# Mutating a nanobody against a Sel1 repeat protein

Our target is a Sel1 repeat family protein from Pseudomonas mangrovi.

Target sequence: MRVALWLLDQPRIGQTMSVKRIAGHLLKTPARQGVVQAQARLGQLLCSDCDNQRDRRIGMQLLRQAARAGDRRASELALRLERKGSCREL

Starting nanobody, numbered sequentially along its chain: QVQLQESGGGLVQAGGSLRLSCAASGRTSSIDNMGWFRQAPGTEREFVAAIIWSSGSTYYADSVKGRFTISIDKAKNTVYLQMNSLKPEDTAVYYCAALVRLPDGSRETYWGQGTQVTVSS

Co-folded model of the target and the binder:
Amino acid sequence: MRVALWLLDQPRIGQTMSVKRIAGHLLKTPARQGVVQAQARLGQLLCSDCDNQRDRRIGMQLLRQAARAGDRRASELALRLERKGSCREL
Amino acid sequence: QVQLQESGGGLVQAGGSLRLSCAASGRTSSIDNMGWFRQAPGTEREFVAAIIWSSGSTYYADSVKGRFTISIDKAKNTVYLQMNSLKPEDTAVYYCAALVRLPDGSRETYWGQGTQVTVSS
């Protein structure tokens, strides 16, 4: 999990598809285990794929799970995505 | 708090090998992770490899997996990148990076100055 967050937090590098793929892979296990920060970050990544409706739906579920557990960024992202229906803010 | 010095870059023919080193100095007990990134002209800097300092666990970009190996020598506070089966598309400036815990509990990334790797066909 720590390496995934480190990669995603690099300016510009964190927005590349190569980094998003690696980080997404690394976040799956901790998200499945209930780690709230992993759920929020994986949810954000999956919602950012505008061309994949399945990933967006799963990502929104993860964001809502993290929001219910008290993650404020997940709460704000989930509300934005529901109101606008746009993934490009991510 | 941490200074990073890369070495080992140069010119090599396709199919060849090269070993990069990055020596860390300063408060090296605060390092969580180290890694290598690269940037070719006209492109964004991209991830190559990372290693967790405490456990030695390694991570690689798909484009280099099986050809590159990251390793550490804790006694020398040094991270290495062994690059085998080099291709012209590996040509880039290679940067060492470290994720460091600061005294206030926050984390910061420190970068080296870069070393040029050029792979001729």

Every structure here is computed, and every gain or loss is an estimate rather than a measurement.

## R to E at position 107, T to Y at position 109

We begin in the binder's CDR3, where R107 sits near the target's like-charged R2, and T109 hydrogen-bonds to the target's W6 and Q10. The prediction: a far worse binder. No reliable pose emerges. Reversing the charge looks sensible, but tyrosine may be too bulky to replace threonine's hydrogen bonds.

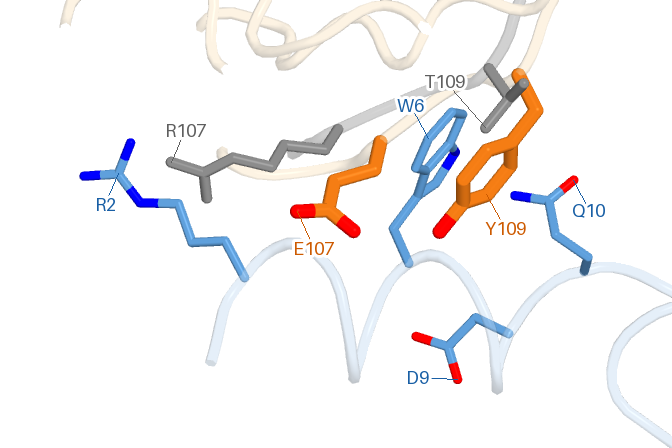
T109Y and R107E near target R2, W6, D9 and Q10, with old side chains gray, new ones orange and target residues blue. Here and below, any dashes link polar atoms that lie close in one sampled model; some don't hold up in repeat predictions, and the text doesn't count them.

## L to E at position 99, R to E at position 101

Staying in CDR3, L99 rests against the target's R2 and W6, while R101 makes no lasting contact. This form is predicted to grip the target more tightly, so it becomes the incumbent, our best so far. E99 keeps the W6 contact, and E101 stays free. Perhaps a more negative loop suits the positive R2, although no salt bridge appears in this model.

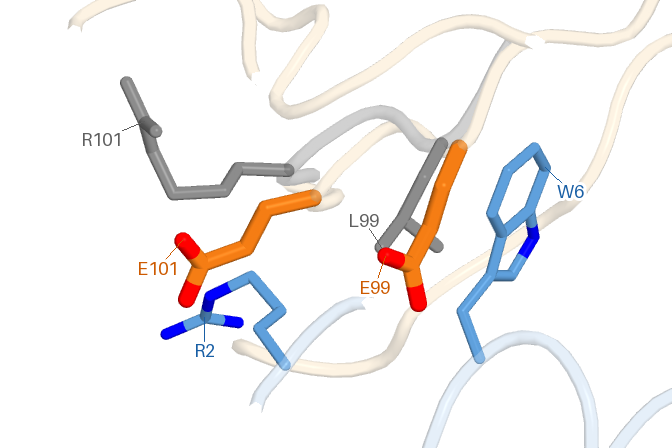
L99E and R101E with target R2 and W6.

## G to S at position 35, Y to N at position 59

G35, in CDR1, grazes the target's W6, and Y59, in CDR2, lies against its V3 and L26. This candidate is expected to engage the target far less strongly than the incumbent. Its placement is uncertain. Asparagine probably cannot cover those hydrophobic residues as a ring does, though serine may share the blame.

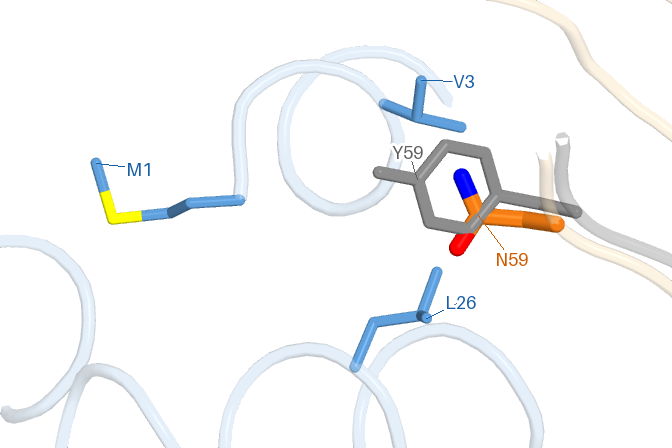
Y59N with target M1, V3 and L26.

## N to V at position 33, T to L at position 109

N33, in CDR1, leans on the target's W6, while T109 both touches and hydrogen-bonds to W6 and Q10. The computed verdict: a much worse binder. We get no dependable pose. Both mutations remove polar groups, and losing threonine's hydroxyl is a plausible cost.

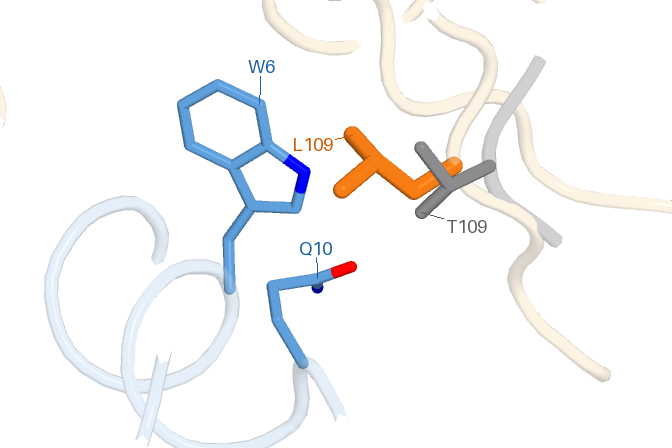
T109L with target W6 and Q10.

## A to E at position 50, Y to D at position 59

In CDR2, A50 brushes the target's V3 and W6, and Y59 covers V3 and L26. The modelled grip of this form is far looser, and the complex cannot be placed with confidence. Burying carboxylates against a hydrophobic patch would mean stripping away their water for little return.

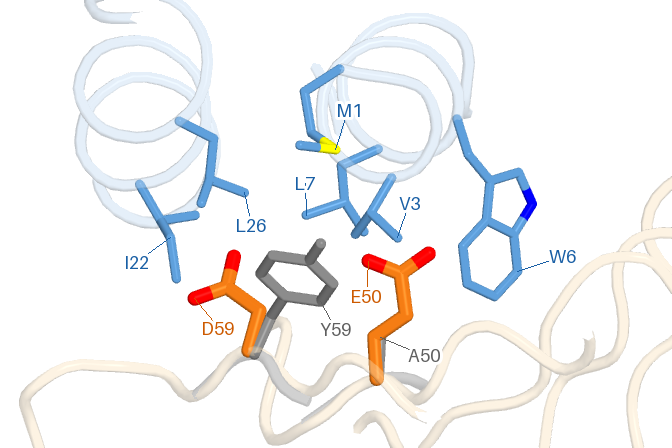
Y59D and A50E, laid onto the earlier design's pose, near target V3, W6, L7, I22 and L26.

## N to M at position 33, T to L at position 109

We return to N33, against the target's W6, and T109, bonded to W6 and Q10. This variant is predicted to engage much less strongly than the incumbent, with no trustworthy pose. Leucine at 109 is shared with the earlier pairing, which makes it a suspect, but position 33 also turns nonpolar in both.

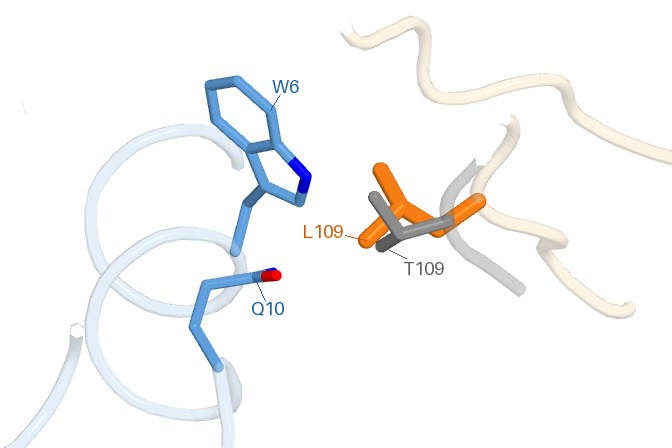
T109L beside target W6 and Q10.

## G to R at position 35, A to V at position 97

G35 only skims the target's W6, while A97, in CDR3, sits against it. The prediction: a far poorer binder. No convincing pose forms. A long, charged arginine probably cannot fit where glycine was.

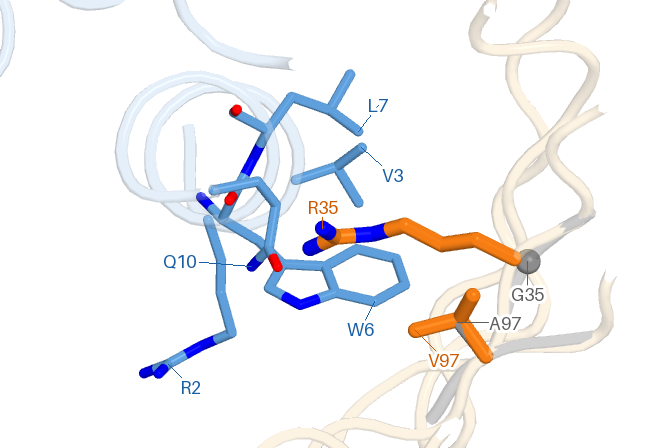
G35R and A97V, laid onto the earlier design's pose, near target V3, W6, L7 and Q10.

## G to A at position 35, A to V at position 97

Again we take G35, at the edge of the target's W6, and A97, against it. This form is expected to hold the target more tightly, and both mutations join the incumbent.

A35 and V97 both press on W6. In the binder's framework, F37 leaves W6 and gains the target's V19, while F47 gains contact and a backbone hydrogen bond with its S18. Small additions seem to fill the space around the tryptophan. Because the previous candidate also has V97, its loss traces to arginine in place of alanine.

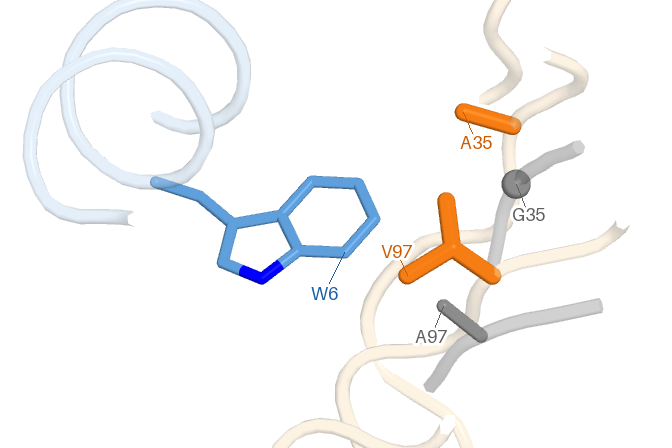
A97V and G35A with target W6.

## A to W at position 35, E to W at position 99

The binder's A35 and E99 both contact the target's W6. In the model, this candidate engages far less strongly than the incumbent and finds no reliable pose. Two large rings probably overcrowd the site, and a negative charge is lost too.

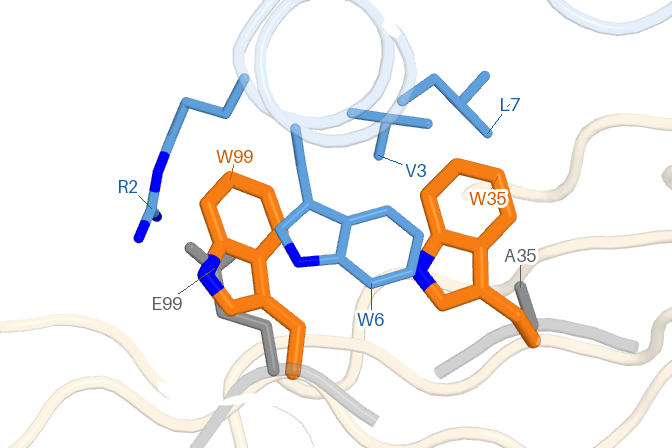
E99W and A35W with target R2, V3, W6 and L7.

## A to G at position 50, A to I at position 98

A50 just reaches the target's V3, and A98, in CDR3, just reaches its W6. The computed result: a worse binder. G50 has no consistent contact, and I98 still only grazes W6. We seem to give up a small contact while adding bulk that gains nothing.

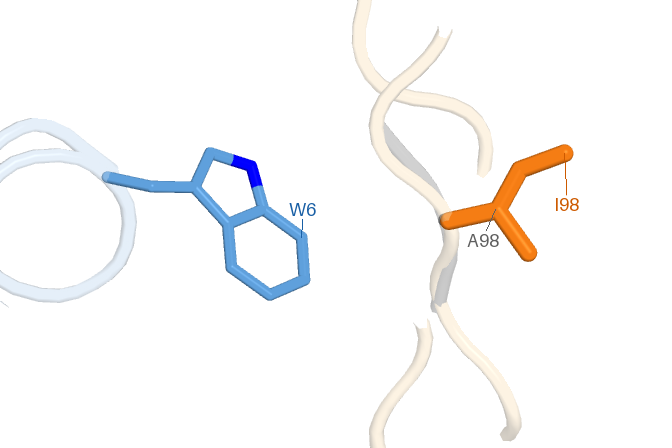
A98I with target W6.

## Y to F at position 59, E to S at position 99

Y59 lies on the target's V3 and L26, and E99 on its W6. This form's predicted grip is much weaker. Yet F59 and S99 keep those contacts, and the binder's E46 even reaches the target's S18. The contacts do not explain the loss; tyrosine's hydroxyl or glutamate's charge may matter.

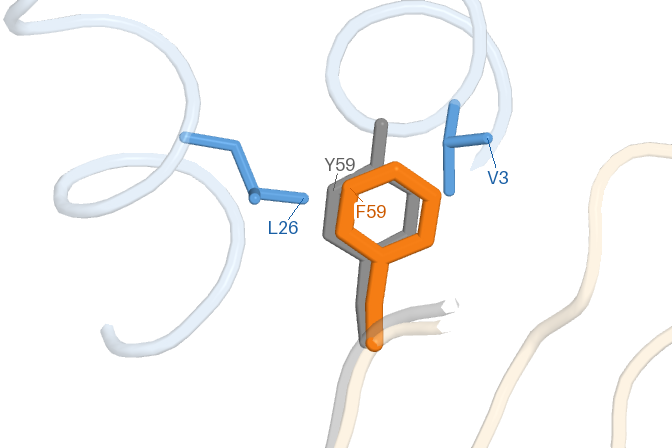
Y59F with target V3 and L26.

## A to I at position 35, T to S at position 109

A35 nestles against the target's W6, while T109 hydrogen-bonds to W6 and touches Q10. We expect far weaker engagement than the incumbent's, and the pose is unresolved. Isoleucine may be too large, and serine, despite keeping a hydroxyl, lacks the methyl that could help position it.

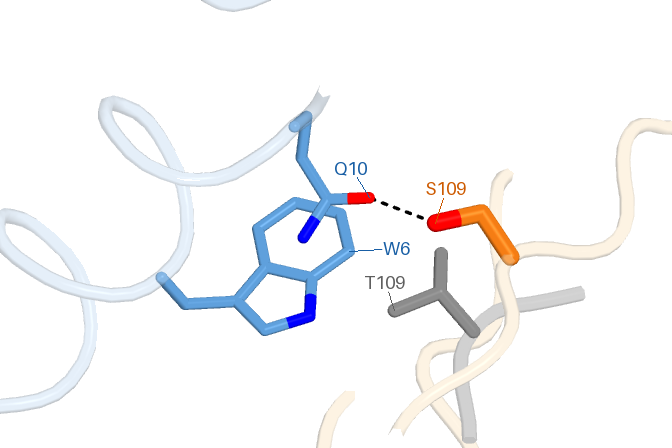
T109S with target W6 and Q10.

## A to V at position 35, A to V at position 98

A35 sits on the target's W6, which A98 only brushes. The prediction: a much worse binder. V35 touches both W6 and the target's L7, while V98 remains marginal. Meanwhile, the binder's F47 stops resting on S18, and T109 on Q10. The extra bulk may nudge the partners out of their fit.

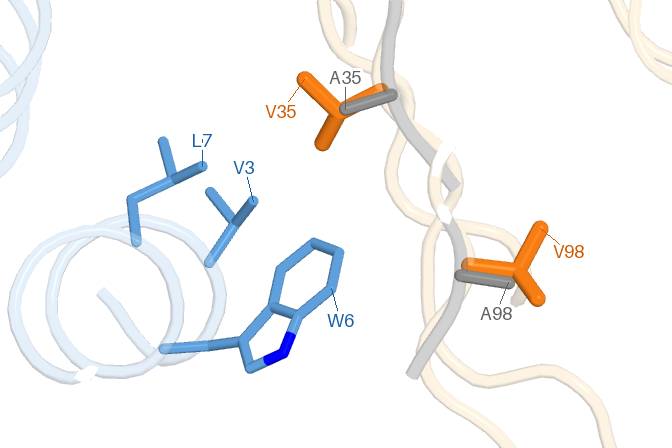
A35V and A98V with target V3, W6 and L7.

## I to F at position 52, Y to F at position 59

In CDR2, I52 contacts the target's V3, and Y59 spans V3 and L26. This form is computed to grip far less tightly, without a credible pose. Since F59 has kept its contacts once before, crowding by F52 may be what upsets the placement.

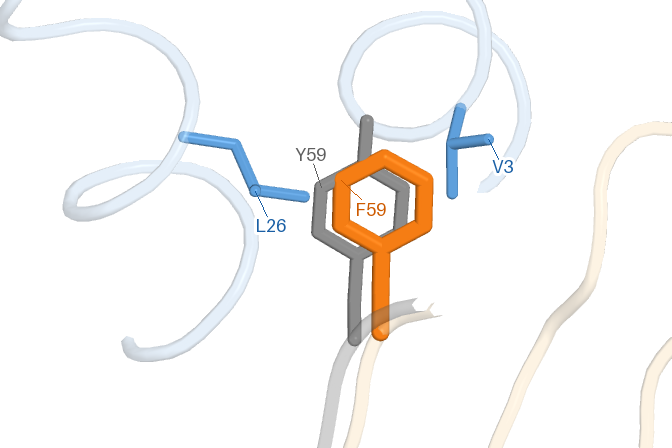
Y59F beside target V3 and L26.

## N to V at position 33, Y to I at position 59

N33 meets the target's W6, and Y59 its V3 and L26. This candidate's predicted engagement falls far below the incumbent's, and its position is uncertain. Hydrophobic character alone seems insufficient: the shapes or polar groups of the original residues may count.

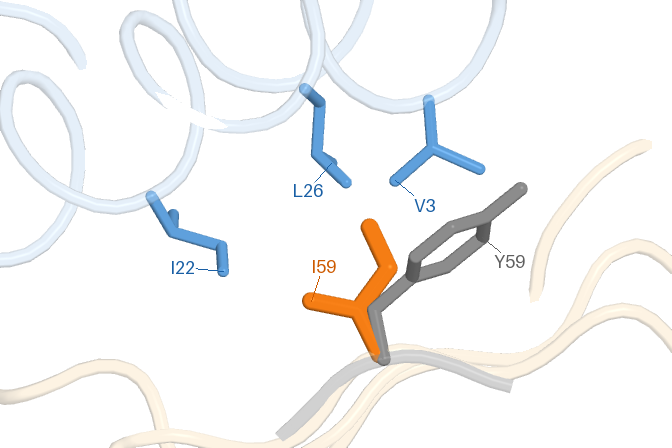
Y59I, laid onto the earlier design's pose, near target V3, I22 and L26.

## D to L at position 32, I to T at position 52

D32, in CDR1, touches the target's R2 in the starting design but has no stable contact in the incumbent. I52 rests on the target's V3. The modelled outcome: a better binder, and we carry both mutations forward. L32 makes no regular contact, and T52 only skims V3. The contacts offer no clear explanation, though a smaller residue at 52 might let its neighbors settle.

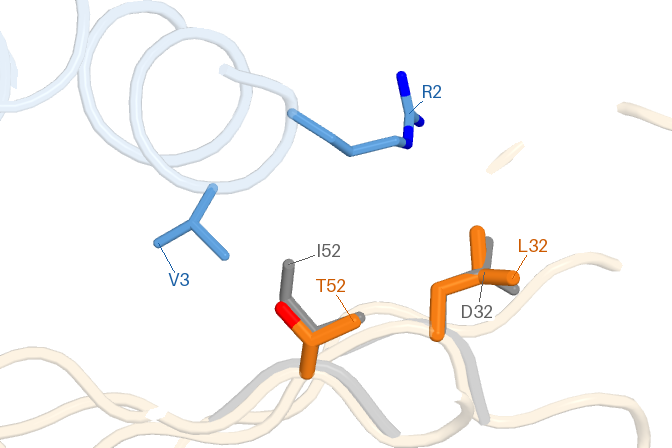
I52T and D32L with target R2 and V3.

## N to D at position 33, A to L at position 98

N33 now lies against the target's V3 and W6, and A98 grazes W6. This form is predicted to hold less tightly than the incumbent. D33 keeps both contacts and forms a salt bridge with the target's R2, which also gains a backbone hydrogen bond with the binder's L32. L98 remains peripheral. Burying a charge, or enlarging position 98, may cost more than the new bonds repay.

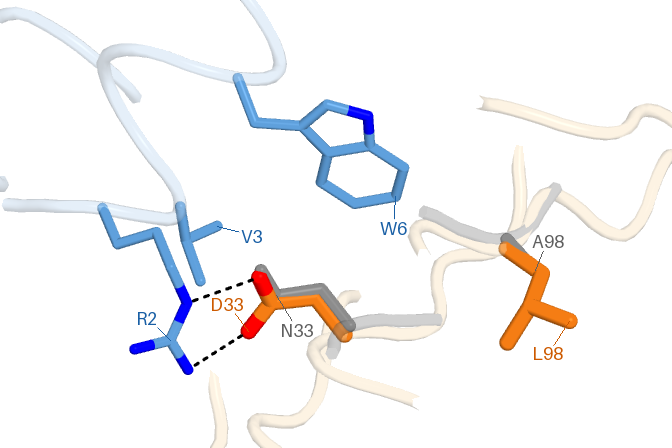
N33D and A98L with target R2, V3 and W6.

## The resulting design

The best design overall comes from the candidate with L32 and T52, which also carries A35, V97, E99 and E101. It is predicted to bind far better than the start, with a confidently modelled interface.

Final sequence: QVQLQESGGGLVQAGGSLRLSCAASGRTSSILNMAWFRQAPGTEREFVAAITWSSGSTYYADSVKGRFTISIDKAKNTVYLQMNSLKPEDTAVYYCVAEVELPDGSRETYWGQGTQVTVSS

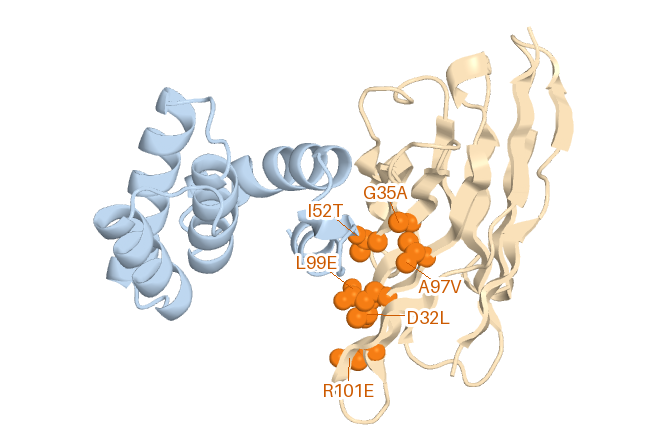
The final complex, with the target pale blue, the binder pale orange and side chains that differ from the start as orange spheres.

## What the target wants

The predictions favor a close fit around the target's W6, supplied by the binder's N33, A35, V97 and E99. Alanine at 35 works alongside valine at 97, whereas every candidate with anything larger at 35 loses. Acidic E99 also forms a salt bridge with the target's R2 in the final model, although the binder's R107 remains near that like charge.

They favor keeping threonine at 109, hydrogen-bonded to the target's W6 and Q10, and tyrosine at 59, over its V3 and L26. The unmutated framework carries the rest: F37 and F47 cover the target's hydrophobic L7, I13, V19 and I22, F47 bonds through the backbone to S18, R45 and W111 meet I13, and E44 meets T16.

They disfavor candidates that replace N33 or A50, enlarge A98, put a ring at 52 or bring acids to the V3 and L26 patch. Because the mutations come in pairs, most of these individual preferences remain inferences.